User: What surface does this minibinder cover on its target, a cupin domain-containing protein from Phenylobacterium?

Target: MIDWADRAWPGAVKPEWFAGQSEGRLAKPLGITQFGVNLVTLAPGAYSALRHWHAAEDEFVHVLSGELVLIDDHGEHVLTAGSSAGFPAGVANGHHLVNRSEAPATFLAVGSRRPGDEVVTYLDDEVGVVRK

Starting binder: MKARIKLKSFEEVKKFLKENGFKIVREYLQNGDERILIEVEYEDENGDVWEDLFFFSKKRKKLFHLSDSV

The two are predicted to dock like this:
């Protein structure tokens, strides 16, 4: 697994947001291609991603341990072990997770894969709409 | 750390990614030639291959890691 907190980054993938994120890919090594399953750990202060939503891919989260804050267009929602959240494709609800607690938190991230025709909308104006 | 290197062009970004162990798999120009999305692969010490996304804007001169996590 890559622990992004241990990598030196040249200036600017908002390194303070992603310092302390680590990720293990669970589905791909098992030969699964139609969706991804990632085991993600966020240290205190880390974010899961830039705030975004997908036109073609569903996303699902299940918290395994610790406490995370889901931030979306409807506000902030505390998630703890056993909590789930879902983000259907095409629903314009910009979202991400942040660990605002003082301990690590771990979750499963599941996402469908639509290679070749995905549009991701990022709420950060400097990124905006990205097409694959 | 010496993360003060300022990336000013697509070629500097691609060179940086390659020097840090990423294999560039695909590039997509965004908004004409102002921005670029870069798909990469990275092999870790256990032989596992990771896929990831980077995004760079010439205007901001900033490399973004675009996680496919939530």
């Amino acid at each position: 697994m890559i622990d992004w907190a241990d990598r030196a980054w040249p200036g600017a993938v908002k390194p303070e947001w992603f310092a302390g994120q680590s990720e293990g890919r669970l589905a791909k090594p098992l030969g699964i291609t139609q969706f991804g399953v990632n085991l993600v750990t966020l240290a205190p202060g880390a974010y899961s991603a830039l705030r975004h939503w997908h036109a073609a891919e569903d996303e699902f989260v299940h918290v395994l341990s610790g406490e995370l804050v889901l931030i979306d267009d409807h506000g902030e929602h505390v998630l703890t072990a056993g909590s789930s959240a879902g983000f259907p494709a095409g629903v314009a609800n910009g979202h991400h997770l942040v660990n605002r607690s003082e301990a690590p938190a771990t979750f499963l991230a599941v996402g469908s894969r639509r290679p070749g025709d995905e549009v991701v909308t990022y709420l950060d104006d400097e990124v905006g709409v990205v097409r694959k | 750390m010496k993360a003060r290197i300022k990336l000013k062009s697509f070629e500097e970004v691609k060179k940086f990614l390659k020097e840090n162990g990423f294999k560039i798999v695909r590039e997509y120009l965004q908004n004409g030639d102002e921005r670029i999305l870069i798909e990469v692969e990275y092999e870790d010490e256990n032989g596992d291959v990771w896929e990831d996304l980077f995004f760079f804007s010439k205007k901001r001169k900033k490399l973004f890691h675009l996680s496919d996590s939530v």

Reply: It covers an N-terminal loop, part of the strand core and the C-terminal stretch, a surface mixing hydrophobic and charged groups. All structures and binding changes here come from computational prediction, not measurement.

User: What do binder mutations Q30E, L63Y and L66F do in the first round?

Reply: Together they are predicted to be harmful, so the starting design stays. These strand residues originally hydrogen-bond to target R131's backbone (Q30), graze target A12 and V13 (L63), and rest against target Y122 (L66). The variant cannot be placed reliably, leaving the cause unclear.

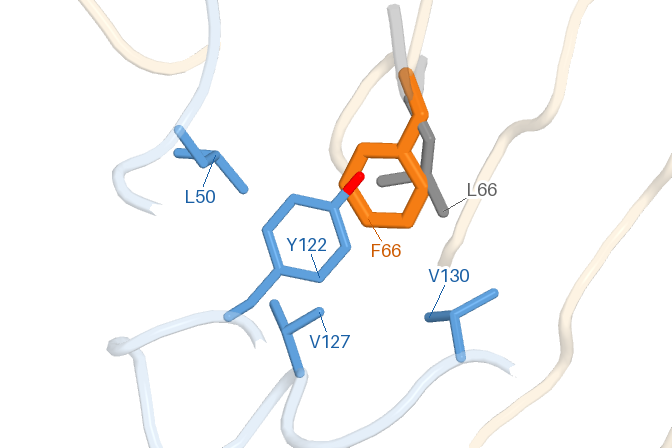
L66F near target L50, Y122, V127 and V130, with the old side chain gray, the new orange and target residues blue. Here and below, any dashes link polar atoms that lie close in one sampled model; the text goes by what most predictions agree on, which may be fewer bonds.

User: And S57N, in strand 4?

Reply: Predicted affinity is far higher, making this the best design so far. Serine has no stable contact, whereas the longer asparagine hydrogen-bonds to target E126's backbone. The binder also shifts, bringing its I5 and F16 onto target W17, so the gain may extend beyond that bond.

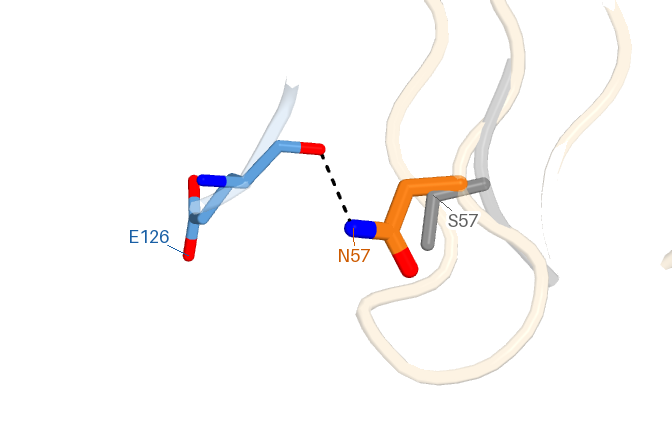
S57N beside target E126.

User: What about N31Q, in a loop?

Reply: It is predicted to be harmless but no better, and is not kept. Asparagine makes no lasting contact, and glutamine only brushes target V127 and V129.

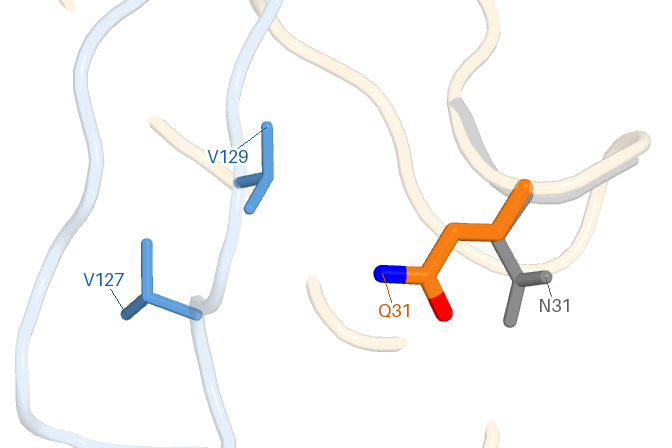
N31Q beside target V127 and V129.

User: And R60K, also in a loop?

Reply: Predicted affinity is about unchanged, so R60 stays. Lysine still lies against target E126 but loses arginine's salt bridge, suggesting that bridge contributes little.

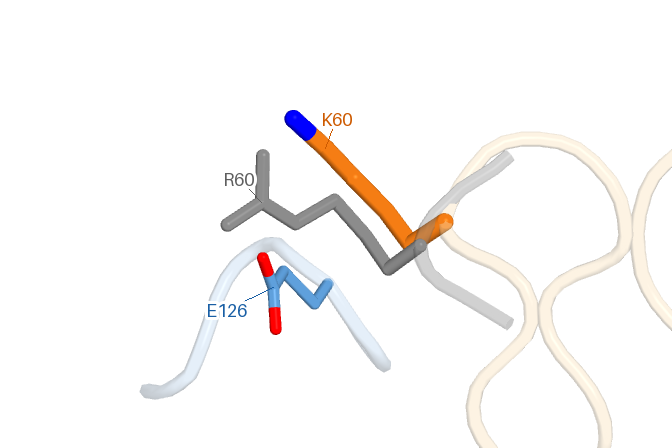
R60K beside target E126.

User: How do the strand mutations I5L, F55L and H65Y fare?

Reply: They are expected to enhance affinity, and all carry forward. Histidine touches target F18, while the larger tyrosine also reaches W9 and P15, plausibly suiting that ring-rich patch. Binder position 5 moves from target W17 to V13 and P15, and position 55 keeps target V127 but releases V130. The binder's K2 also gains backbone bonds to target E16 and W17. No single mutation can take the credit.

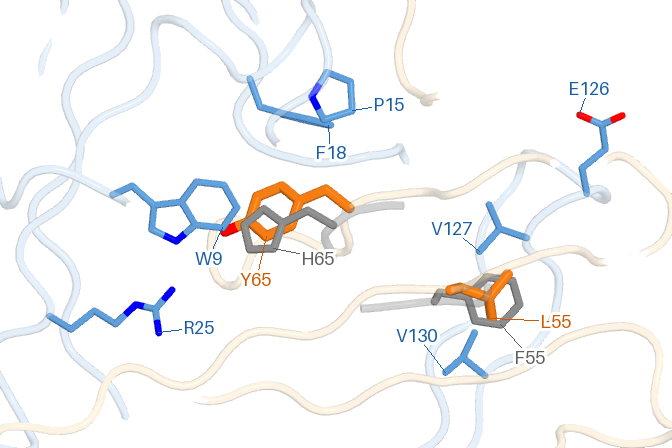
H65Y and F55L with target W9, P15, F18, V127 and V130.

User: What happens with F16V, R60Y and Y65P?

Reply: This variant is predicted to bind more weakly and is dropped. In the binder's helix, valine loses phenylalanine's contact with target V13. Y60 cannot form the salt bridge to target E126, and P65 trades target W9 and P15 for W17. Proline may also distort strand 5.

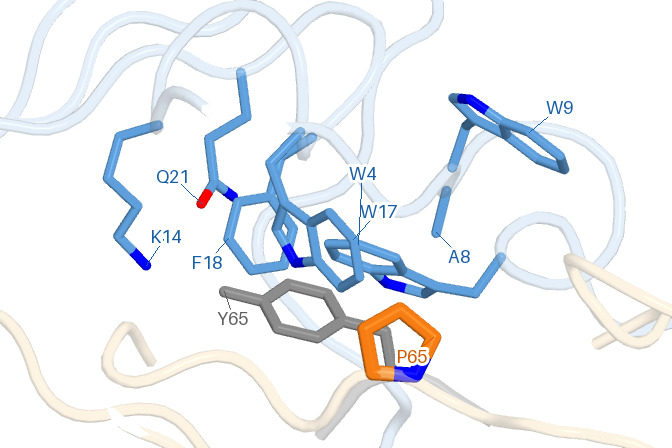
Y65P near target W9, W17 and F18.

User: And L5E, Q30R and N31S?

Reply: Predicted affinity is lower, so none is kept. Glutamate loses leucine's packing against target V13 and P15, a patch probably ill-suited to charge. Arginine loses glutamine's contact with target V130 and its bond to R131's backbone. Binder position 31 remains disengaged.

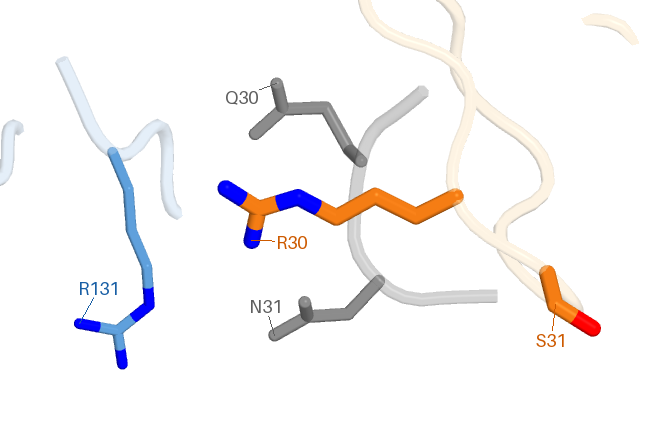
Q30R and N31S near target R131, with the old binder overlaid on the new pose.

User: What about L5E with N20G and L66E?

Reply: These are expected to reduce affinity sharply and are discarded. The binder shifts, E5 again loses its packing, and G20 gives up target G11 and V13, perhaps also loosening the helix. L66 lies against target Y122 and V130; glutamate keeps Y122, hydrogen-bonds to it and forms a salt bridge with target K132, but loses V130. The new polar contacts apparently cannot offset the losses.

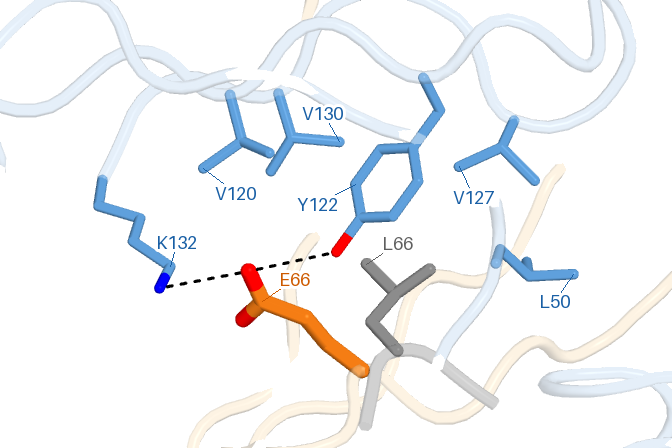
L66E among target Y122, V130 and K132.

User: How about F22N, L53V and V70E?

Reply: They are predicted to be very harmful and are set aside. In strand 2, F22 covers target W9, P10 and V13, whereas asparagine merely skims that loop. V53 no longer reaches target K132. The binder's terminal V70 sits against target E59, V61 and F87 and bonds to S48 through its backbone; glutamate leaves this site, possibly repelled by E59.

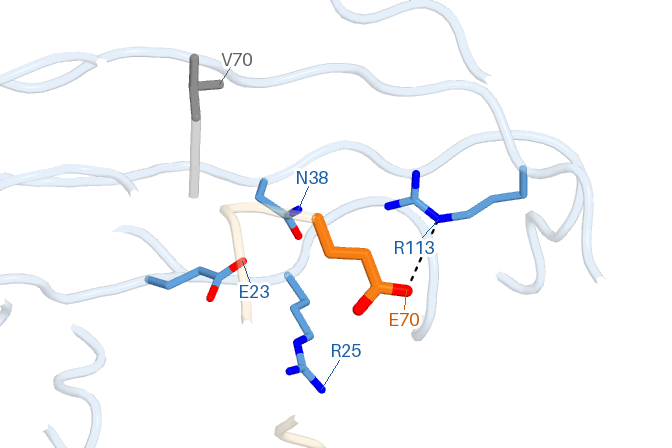
V70E near target N38 and R113, with the old binder overlaid on the new pose.

User: What does a round with Y42L, S67P and D68S give?

Reply: Predicted affinity drops, so the best design so far stands. Binder position 42 still touches target P10. In the tail, P67 replaces hydrogen bonds to target Q21 and S48 with packing against F18. S68 hydrogen-bonds to target E23 and R25, but loses aspartate's salt bridges to R25 and R113 and its bonds to N38.

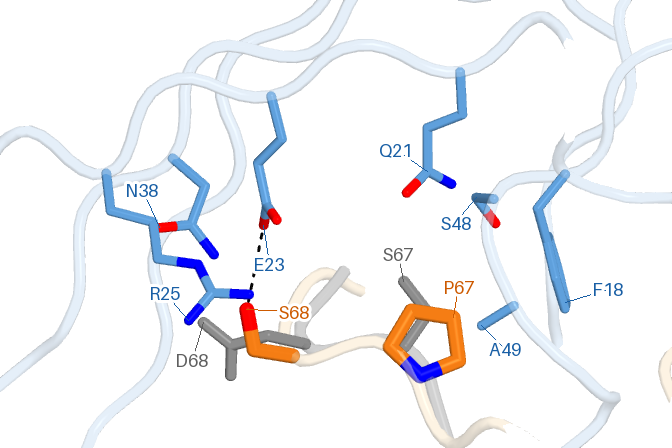
D68S and S67P with target F18, Q21, E23, R25 and N38.

User: And S69P, in the same tail?

Reply: It is expected to reduce affinity, so serine stays. The contact moves from target S48 to V40, and the binder's N-terminus loses its bonds to target E16. Proline's rigidity may alter how the whole binder sits.

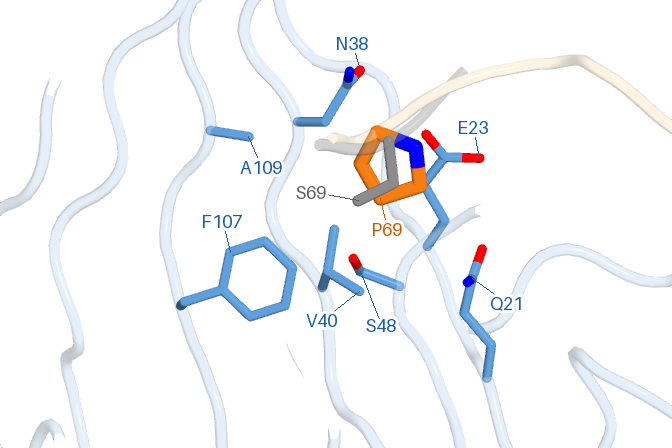
S69P near target V40 and S48.

User: What does S67P do alone?

Reply: It is predicted to be harmless, though it is not adopted. Packing against target F18 may compensate for serine's lost hydrogen bonds. This points to D68S or Y42L in the earlier loss, with the contacts suggesting D68S.

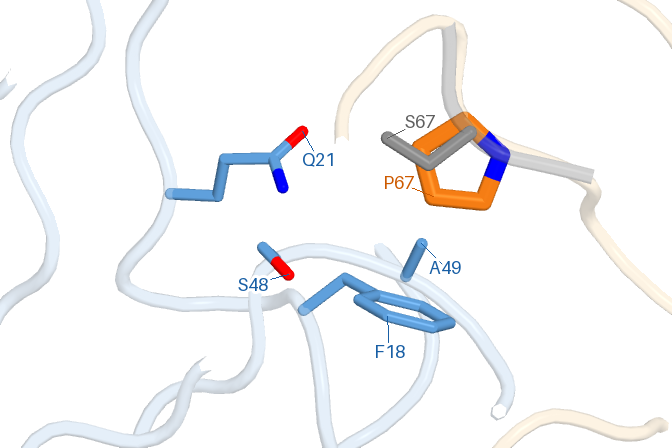
S67P with target F18, Q21, S48 and A49.

User: How do L5P, R35M and V49I fare?

Reply: The variant is predicted to bind more weakly and is rejected. P5 loses target V13 and P15, and the nearby binder K2 loses backbone pairing with target E16 and W17. Methionine touches target V127 but cannot replace arginine's hydrogen bonds to the V127 and V129 backbone. Binder position 49 loses its backbone bond to target K28.

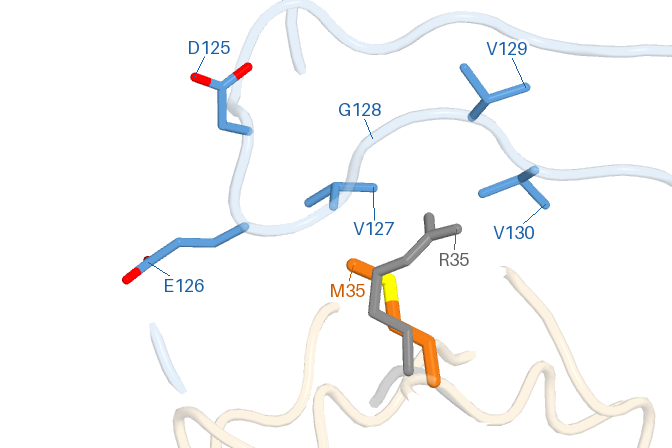
R35M beside target V127, G128 and V129.

User: And A3P, R4Y and F16L?

Reply: They are predicted to be helpful and join the best design so far. In the binder's N-terminal loop, proline keeps alanine's contact with target W17 and adds L50. Y4 only grazes target P15, as arginine does, and L16 touches target V13, as phenylalanine does.

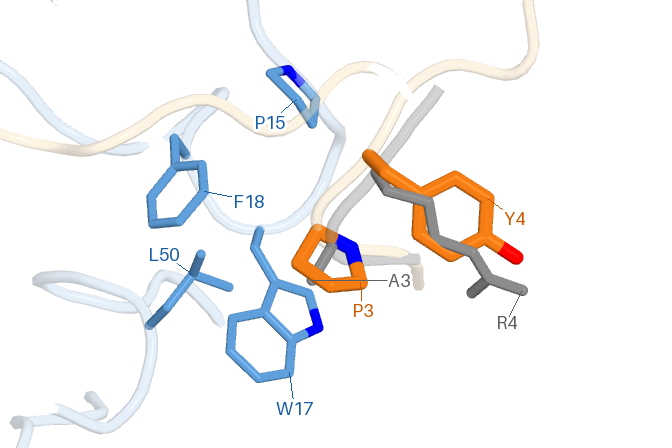
A3P and R4Y with target P15, W17, F18 and L50.

User: What if P3A restores the alanine?

Reply: Predicted affinity is much the same, and P3 stays. Alanine holds target W17 but loses L50, so that contact seems dispensable. The previous gain more likely comes from R4Y, F16L or both, though their contacts do not explain it.

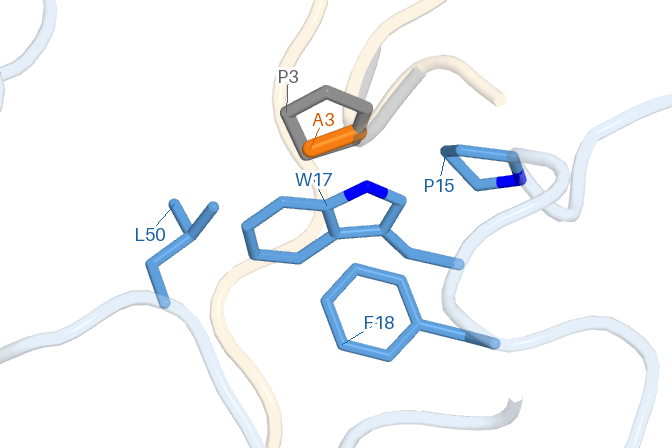
P3A near target W17 and L50.

User: What about L17F, F22Y and N57M?

Reply: Together they are expected to reduce affinity and are not kept. In the helix, F17 meets target V13 more fully than leucine, but Y22 loses target W9. M57 touches target E126 without asparagine's hydrogen bond to its backbone. Either loss could matter.

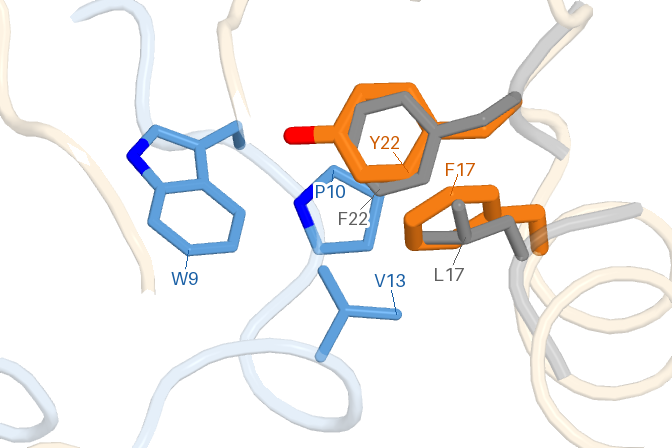
F22Y and L17F with target W9, P10 and V13.

User: Which design is best overall?

Reply: The one carrying A3P, R4Y, I5L, F16L, F55L, S57N and H65Y. It is predicted to bind far more tightly than the start, with a confidently modelled interface.

Final binder: MKPYLKLKSFEEVKKLLKENGFKIVREYLQNGDERILIEVEYEDENGDVWEDLFLFNKKRKKLFYLSDSV

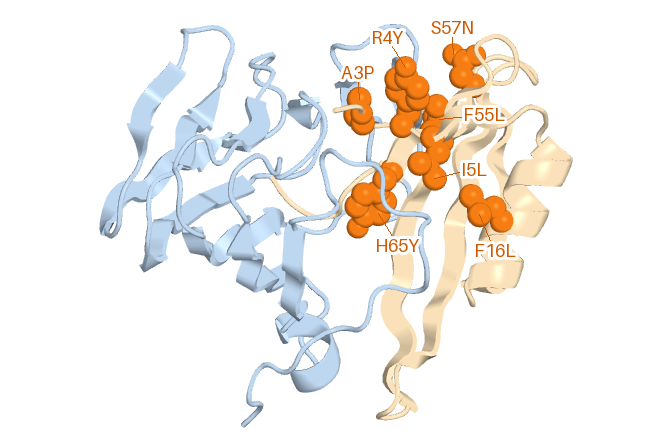
The final complex, with the target pale blue, the binder pale orange and side chains that differ from the start as orange spheres.

User: What does this target want from a binder?

Reply: The predictions most clearly favor asparagine at binder position 57, bonding to target E126's backbone. Evidence from combined mutations also favors the hydrogen-bond donors Q30 and R35 along that C-terminal stretch, and an acidic D68 beside target R25 and R113. It supports hydrophobic or aromatic side chains elsewhere: L5, F22 and Y65 on the target's N-terminal loop, L66 against target Y122 and V130, and V70 against target V61 and F87.

Conservative changes at binder positions 31 and 60 appear tolerated, as does proline at 3 or 67. The predictions disfavor proline at 69 and, less certainly because other mutations accompany them, proline at 5 or 65 and glutamate at 5, 66 or 70.